A minibinder against a sea urchin fatty acid-binding protein-like target

The surface our binder covers spans a pair of helices, the neighbouring strands and the loops between them, where nonpolar side chains lie among polar and charged ones. It belongs to a fatty acid-binding protein-like sequence from Euechinoidea, a group of sea urchins. Every structure and binding effect here is computed, and none has been measured.

Here is the target: MAAEGEAQVPNFTGYWKLERNDENFDKYLQEVGVNFVMRKVIKNASMYQDIEQDGNNFKLKVILPVATQELTFTVGEEFEFYHSFRKMTIRRIAKWEATALVTRPVSDDKDPTERRELDGEFLVLTLTKGSVSTKRYFKRATKK

And here is the starting binder, a helical protein of 67 residues: DEREARRRIRRIKRRIRRALADGDQARVQELVDEFLRALASGPPELADYANALAFDPNVALPLNLDD

The two are predicted to dock like this:
């Protein structure tokens, strides 16, 4: 039997610019506790994802005008990062669900789930916390 | 110093509220950019707050930046 149908993962490698948020984004931010002014700040901030992927191995940067967060992880293996404002280490694990890359908290079910998937020319990031979720749409861009 | 940085942050927040009430989206965008720069160039706690706001909106809850 042919092995060529096995587990070929999508390739998210690219420099991705946030183009828009869906209609639920403000409500999502409100439900997770972001105040009015800060919701407007977040909604109007430029955001990029710079993703380097080799199979299950990822180096993923989330880039804002004044800050960059870098994560290095392997799908199936727990990883951690330091949250500088909360002064604590956050632990997550990424798994494939069909063609989506899903990152979940390891020990705190209340932290959000991040789902990344390709849809046409977009990288779609779905954020879910409890019963609320929202989608953010990223499109390929050119690095300066 | 930290007191000056926090006063600047409060002023920018007030201007954002005013621009939103006026429906002036271009002005809101300018003020948001100014706000983020003011946080990042401020004392470490404010710079950490700017990073937290950007990293993951659900994780970076709107902590009180004691005005």
């Amino acid at each position: 039997m042919a092995a060529e149908g096995e587990a070929q993962v999508p390739n998210f490698t690219g420099y991705w610019k946030l183009e828009r948020n869906d209609e639920n984004f403000d409500k999502y931010l409100q439900e997770v506790g972001v105040n009015f002014v800060m919701r407007k700040v977040i909604k109007n901030a430029s955001m990029y994802q710079d993703i380097e992927q080799d199979g299950n191995n990822f180096k993923l940067k989330v880039i804002l005008p004044v800050a960059t967060q870098e994560l290095t992880f392997t799908v199936g293996e727990e990883f951690e990062f330091y949250h500088s404002f909360r002064k604590m280490t956050i632990r997550r694990i990424a798994k494939w669900e069909a063609t989506a890359l899903v990152t979940r908290p390891v020990s705190d079910d209340k932290d959000p789930t991040e789902r990344r998937e390709l849809d046409g020319e977009f990288l779609v990031l779905t954020l879910t916390k409890g019963s609320v979720s929202t989608k953010r749409y990223f499109k390929r861009a050119t690095k300066k | 110093d930290e007191r000056e940085a926090r006063r600047r942050i409060r002023r920018i927040k007030r201007r954002i509220r005013r621009a939103l009430a006026d429906g002036d989206q271009a002005r809101v965008q300018e003020l948001v950019d100014e706000f983020l720069r003011a946080l990042a160039s401020g004392p470490p706690e404010l710079a950490d707050y700017a990073n937290a706001l950007a990293f993951d909106p659900n994780v970076a809850l709107p902590l009180n930046l004691d005005d």

The binder's first helix lies against the target's F36, V37 and K40. Its second runs past the target's V41, N44, P65 and V66, its third reaches the target's F81 and F85, and its fourth sits by the target's Y28 and G33. Every replacement is made in the binder, and each variant is built from and compared with the best design so far, the incumbent.

We begin with F35W and N58A together. The binder's F35, in the second helix, rests on the target's M38 and V41, while its N58, in the fourth, meets the target's Y28. This variant's engagement with the target likely fades. It has no reliable modelled pose, so its contacts cannot be read. Tryptophan may be too large, or alanine may give up a useful polar group, and we cannot separate the two.

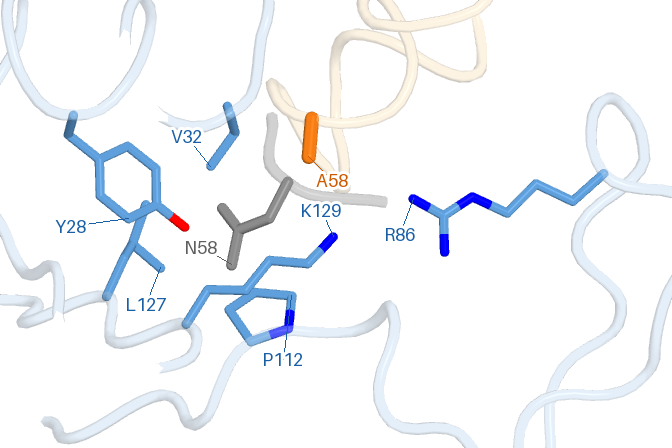
N58A near the target's Y28, V32 and P112, with the old side chain gray, the new one orange and target residues blue. Dashes in these pictures mark polar contacts in a single prediction; only those that persist from model to model count as bonds in the text.

Next come L20I and V28D. The binder's L20, in the first helix, lies against the target's F36 and K40, and its V28, in the second, only grazes the target's N44. For this pair, predicted binding to the target is lower. No dependable placement emerges. Isoleucine branches closer to the backbone than leucine, and aspartate puts a charge where a nonpolar group was, so either could be responsible.

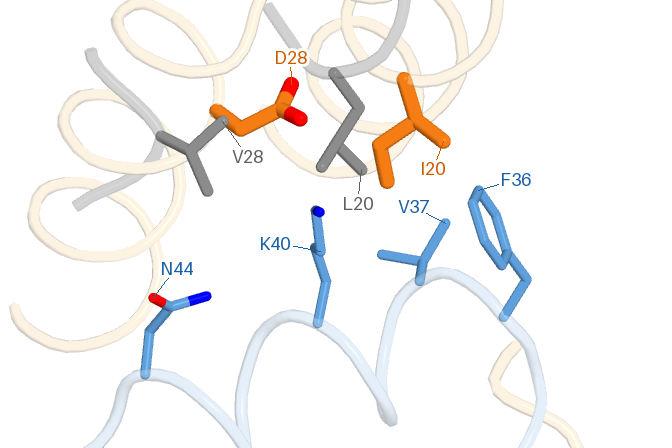
L20I and V28D with the target's F36, V37, K40 and N44.

Now take P62L, in the fourth helix, where the proline sits against the target's G33. With P62L in place, the target is predicted to be engaged worse than by the incumbent. The binder's position becomes uncertain, and we can infer only that a larger nonpolar group is no substitute for proline in this setting.

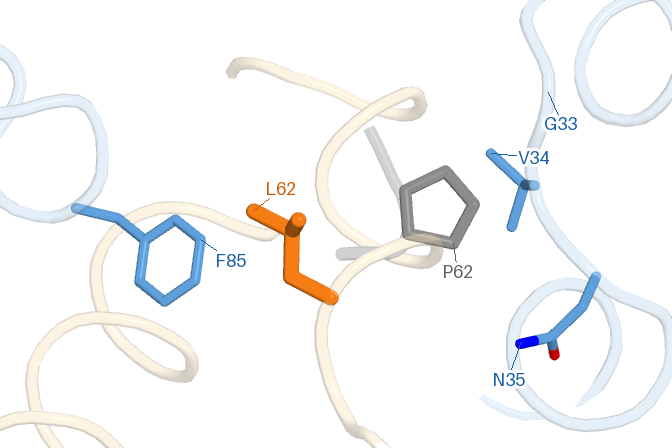
P62L, laid onto the earlier design's pose, near the target's G33, V34 and F85.

A40F and N51V come as a pair. The binder's A40, in the second helix, touches the target's V66, and its N51, in the third, brushes the target's A67, Q69 and S84. As for these replacements, the binder is expected to end up binding far worse. There is no trustworthy pose to inspect. A phenyl ring could crowd the space that held a methyl group, and valine could suit the polar surroundings poorly.

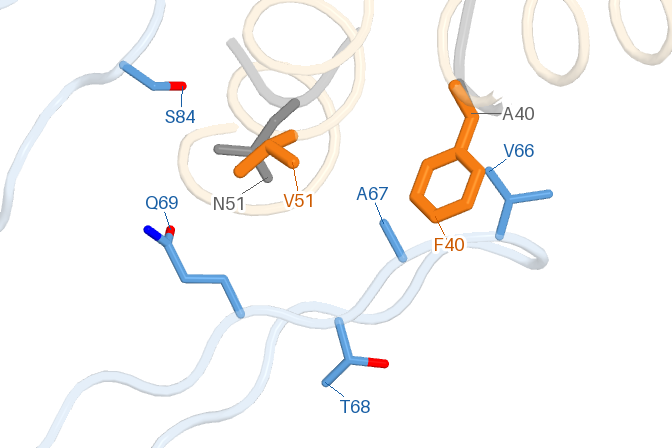
A40F and N51V beside the target's V66, A67, Q69 and S84.

P62A returns to the proline beside the target's G33. Should P62A be made, recognition of the target is predicted to deteriorate. Again the binder finds no convincing placement. Since both a small and a large nonpolar side chain lose ground, bulk alone seems an unlikely explanation.

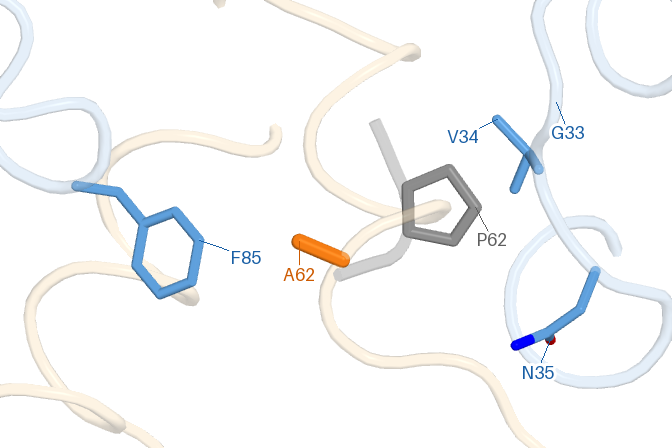
P62A, laid onto the earlier design's pose, near the target's G33, V34 and F85.

The Y49R variant alters a third-helix tyrosine that lies against the target's M38 and F85. Toward the target, it is the weaker binder in the prediction. Its pose is unresolved, but methionine and phenylalanine offer greasy surfaces, which probably suit an aromatic ring better than a flexible, charged arginine.

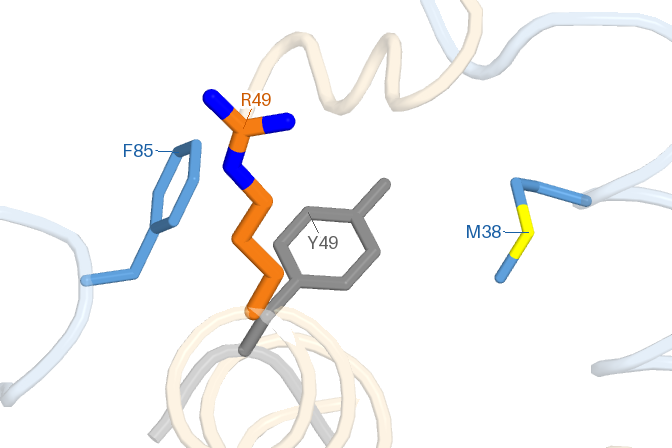
Y49R with the target's M38 and F85.

A turn further along that helix is A52I, where the alanine also touches the target's F85. The A52I variant's engagement with the target likely weakens. We get no firm pose, though a reasonable guess is that a branched side chain needs more room than this spot offers.

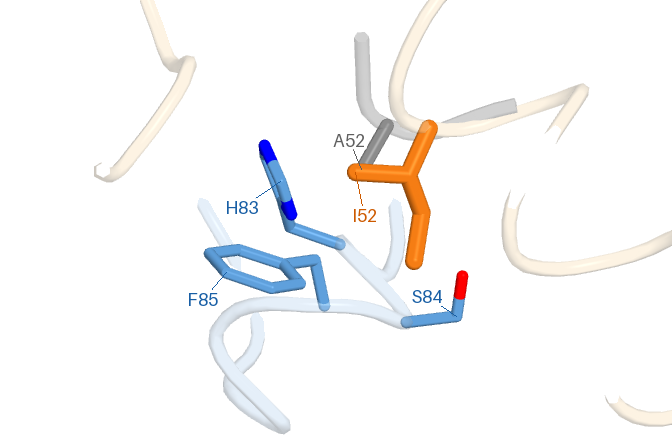
A52I beside the target's H83, S84 and F85.

Back in the second helix, L36F replaces a leucine that rests on the target's P65. For L36F, computed binding to the target is higher. The new ring keeps that contact and also reaches the target's V41, A45 and V66, probably filling a nonpolar hollow between helix and loop that leucine only partly occupied. The binder's Q25 loses its hydrogen bond to the target's N44, and its P62 leaves the target's G33. L36F is carried forward.

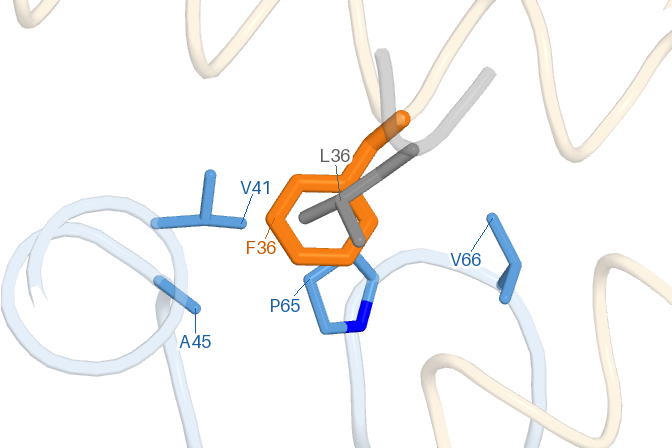
L36F among the target's V41, A45, P65 and V66.

Then we have A40V with Y49F. The binder's alanine touches the target's V66, and its tyrosine the target's M38 and F85. With both in place, the target is predicted to be engaged about as well as by the incumbent. Valine still meets V66, phenylalanine keeps F85 but not M38, and the binder's Q25 regains its hydrogen bond. These conservative changes may each be tolerated, or may offset one another. Neither is adopted.

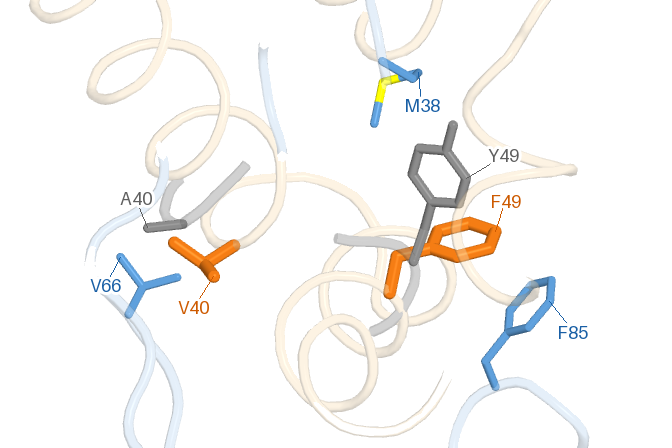
A40V and Y49F with the target's M38, V66 and F85.

F55I changes the end of the third helix, where the ring now lies against the target's V62, Q69 and F81. As for F55I, the modelled binder ends up binding about as well as before. Isoleucine keeps Q69 and F81 and lets go of V62. The binder's V59, A60 and L61 pick up the target's F85, V34 and G33, while its D48 slips off the target's S84. Gains and losses may balance, and the incumbent stays.

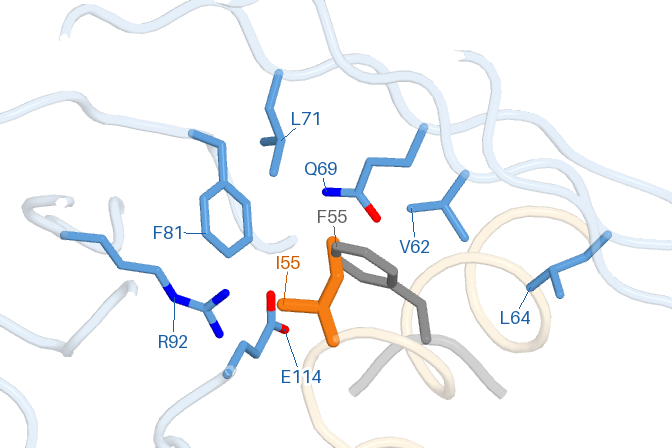
F55I near the target's V62, Q69 and F81.

Q29S shortens a second-helix glutamine that hydrogen bonds to the backbone of the target's N44. Should Q29S be made, we expect recognition of the target to deteriorate. Serine hardly reaches N44, and the binder's N58 loses a contact with the target's P112. Serine can form hydrogen bonds, but it is probably too short to make this one.

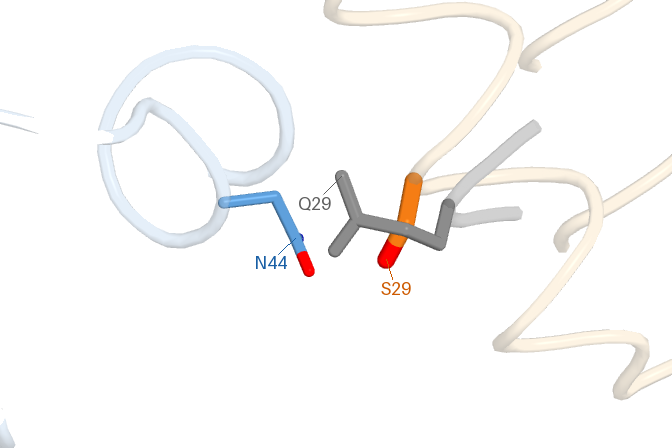
Q29S and the target's N44.

The F55M variant swaps the ring lying against the target's V62, Q69 and F81 for a flexible chain. Toward the target, it is predicted to be neither stronger nor weaker. Methionine holds on to Q69 alone, and the binder's Q25 bonds to the target's N44 again. An aromatic ring seems dispensable here, but the incumbent is unchanged.

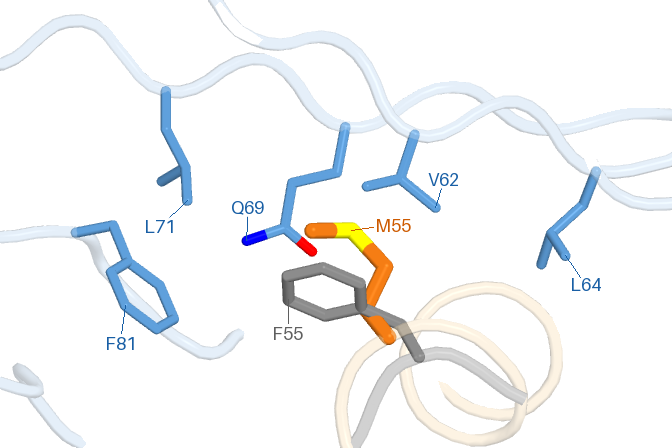
F55M near the target's V62, Q69 and F81.

Q29F puts a ring in place of the glutamine bonded to the backbone of the target's N44. This variant's engagement with the target likely fades sharply. No credible pose remains. Phenylalanine cannot supply the side-chain hydrogen bond, and its bulk may also get in the way.

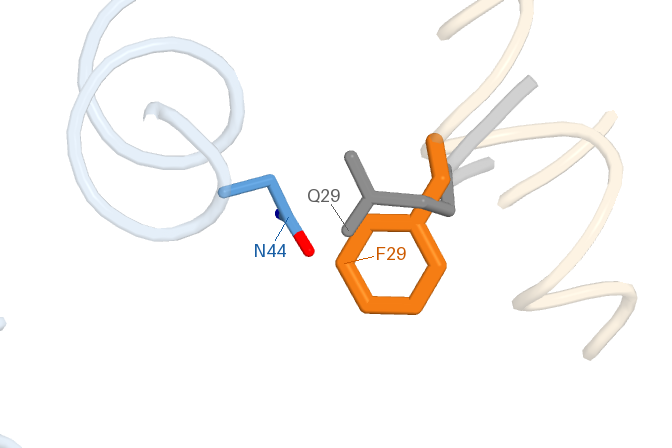
Q29F and the target's N44.

Q29H changes the same bonded glutamine, this time alongside D66S, in the binder's tail, which has no lasting contact with the target. For this pair, modelled binding is lower. Histidine only skims the target's N44, the serine stays unengaged, and the binder's N58 again loses the target's P112. D66S is not tested alone, but all the results at position 29 suggest that glutamine's reach and geometry matter.

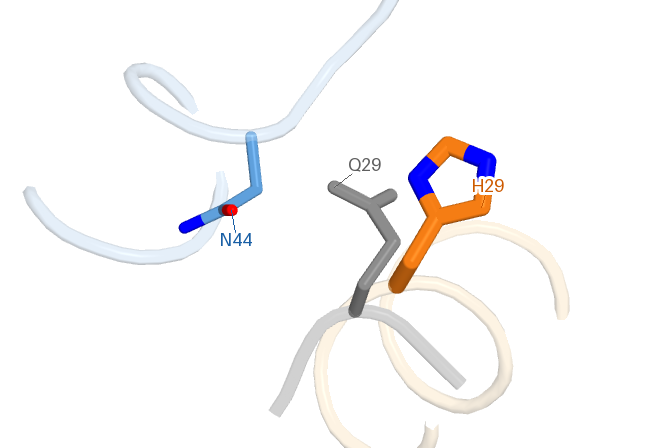
Q29H and the target's N44.

L61A and P62E alter neighbours in the fourth helix, neither of which touches the target steadily in the incumbent. With both in place, the target is predicted to be engaged far better than by the incumbent. The binder's A61 settles against the target's G33 and V34, its A60 also meets V34, and its E62 lies on the target's F85. Elsewhere the binder gains contact with the target's H83 and the Q25 hydrogen bond, while giving up contacts with the target's I42 and P112.

A smaller side chain at 61 may let the helix approach the target's loop. Removing proline is unlikely to be the whole story, since leucine and alanine at 62 lost ground in the starting design. The credit belongs to the pair, and both are carried forward.

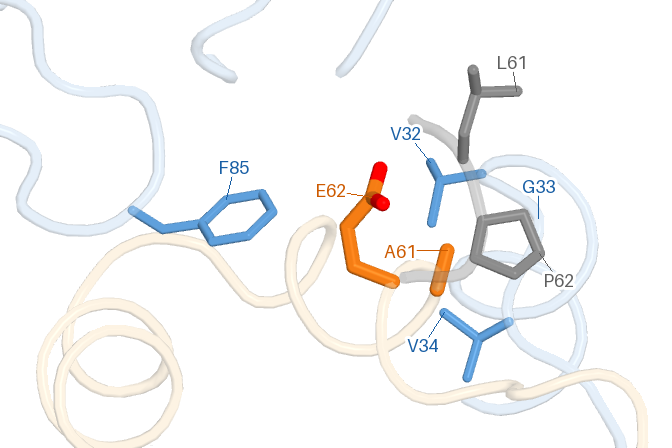
L61A and P62E, with the old binder laid onto the new pose, near the target's G33, V34 and F85.

Now Y49F is combined with F55I. At this point the tyrosine touches the target's F85, and the phenylalanine the target's Q69, F81 and H83. As for this combination, the binder is expected to end up binding better. Its F49 meets both M38 and F85, and its I55 keeps Q69 and F81. The binder's D56 loses a hydrogen bond to H83 but meets the target's P112, its P57 gains the target's L29, and its K13 leaves M38.

Shedding a hydroxyl and trimming a ring may let the third helix seat more snugly. Both replacements appeared earlier in variants with no predicted gain, so the pairing or the altered fourth helix may matter. Both are kept.

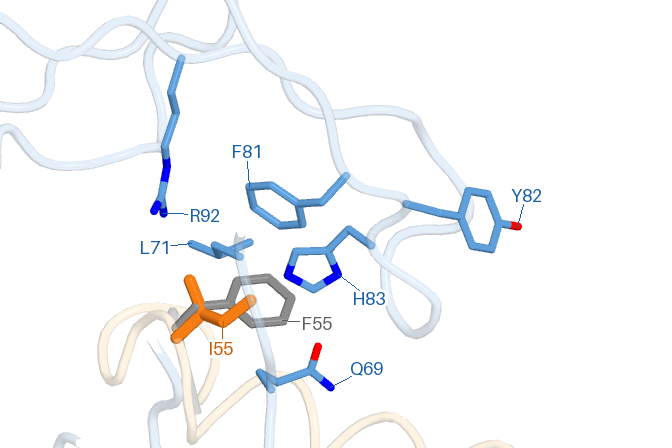
F55I near the target's Q69, F81, H83 and R92.

K13M takes us to the first helix, where the lysine lies on the target's V37. Should K13M be made, predicted recognition of the target improves. Methionine touches the target's M38 as well as V37, plausibly because it offers a long side chain without a charge beside this nonpolar patch. Further away, the binder's D56 gains a salt bridge to the target's R92, while its D48 loses one to the target's K87. K13M joins the incumbent.

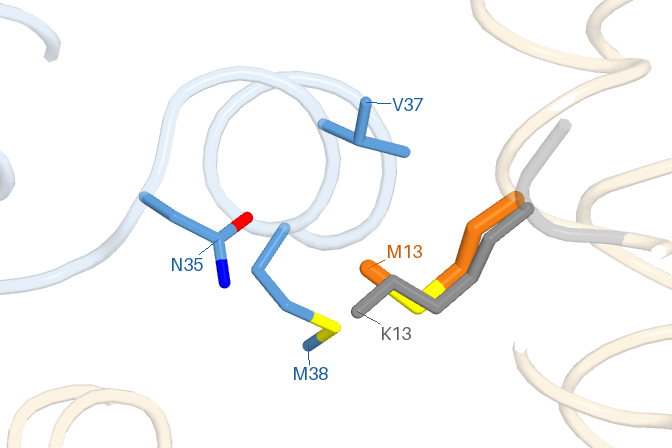
K13M with the target's N35, V37 and M38.

Another variant combines A50L and N51V in the third helix. The alanine lightly touches the target's L64, V66 and A67, and the asparagine the target's A67 and Q69. Toward the target, this is predicted to be a much weaker binder. The pose shifts, leaving leucine just brushing the target's M38 and V66, and valine against the target's F85. The binder's Q29 loses its hydrogen bond, and its E45 and D48 lose the target's F85 and S84, respectively. Leucine's bulk may displace the helix, though N51V is also suspect, having appeared in another large predicted loss.

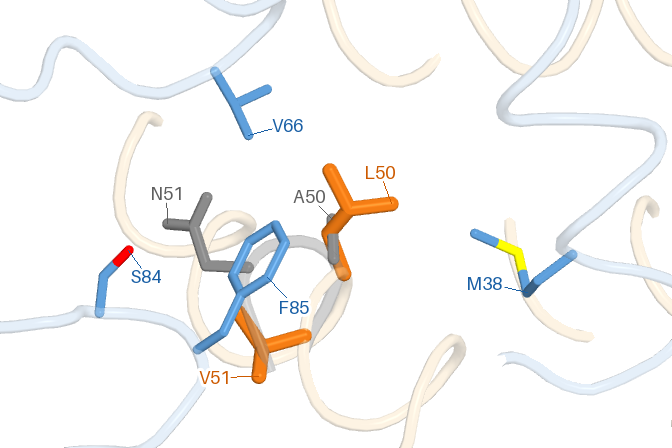
A50L and N51V, with the old binder laid onto the new pose, near the target's M38, V66, S84 and F85.

A52G removes a methyl group that by now only grazes the target's H83 and F85. The A52G variant's engagement with the target likely remains steady. Glycine stays faintly in touch with H83. The binder's A60 and E62 gain the target's I42 and F85, while its D56 salt bridge and its N58 contact with the target's P112 disappear. Together with A52I, this suggests that the position mainly needs to stay small. The incumbent keeps its alanine.

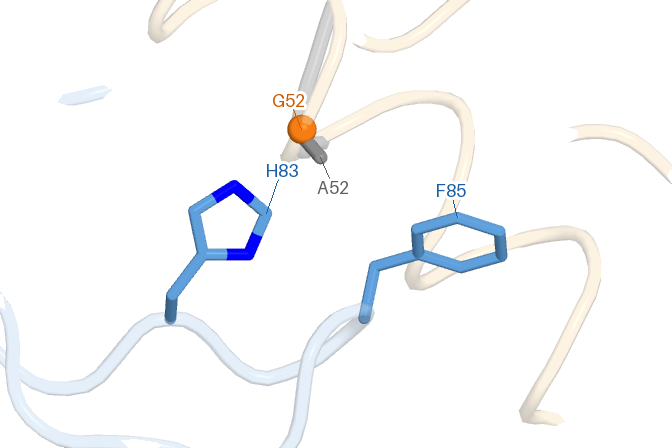
A52G beside the target's H83 and F85.

The best design overall carries K13M, L36F, Y49F, F55I, L61A and P62E. It is predicted to bind far better than the start, with a confidently modelled interface in which the binder's E62 forms a salt bridge with the target's R86.

Its sequence is: DEREARRRIRRIMRRIRRALADGDQARVQELVDEFFRALASGPPELADFANALAIDPNVAAELNLDD

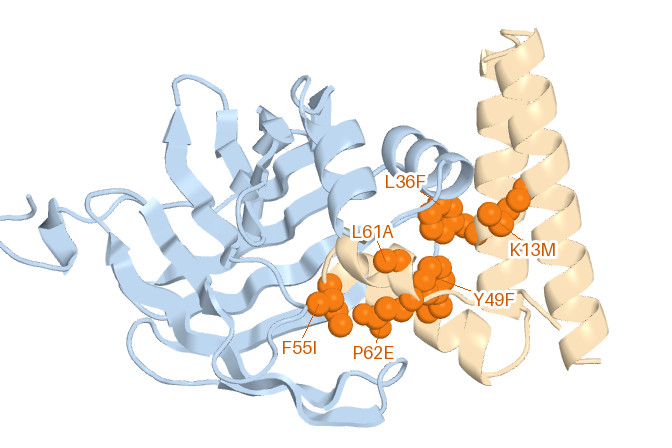
The whole final complex, with the target pale blue, the binder pale orange and the side chains that differ from the start as orange spheres.

So what does this target want? The predictions favor well-fitted nonpolar side chains: methionine at binder position 13 against the target's V37 and M38, phenylalanine at 36 among the target's V41, A45, P65 and V66, and an aromatic ring at 49 against the target's M38 and F85. Position 55 accepts several nonpolar shapes beside the target's Q69. The predictions also favor glutamine at 29, for its hydrogen bond to the target's N44 backbone, and alanine at 61 together with glutamate at 62.

They argue against arginine at 49, branched bulk at 52, and leucine or alanine alone at 62. Evidence from paired replacements also counsels caution with large side chains at 40 and 50, valine at 51, and changes to the binder's L20, V28, F35 and N58. Added bulk is favored where the target leaves room for it, and small residues where the binder already lies close.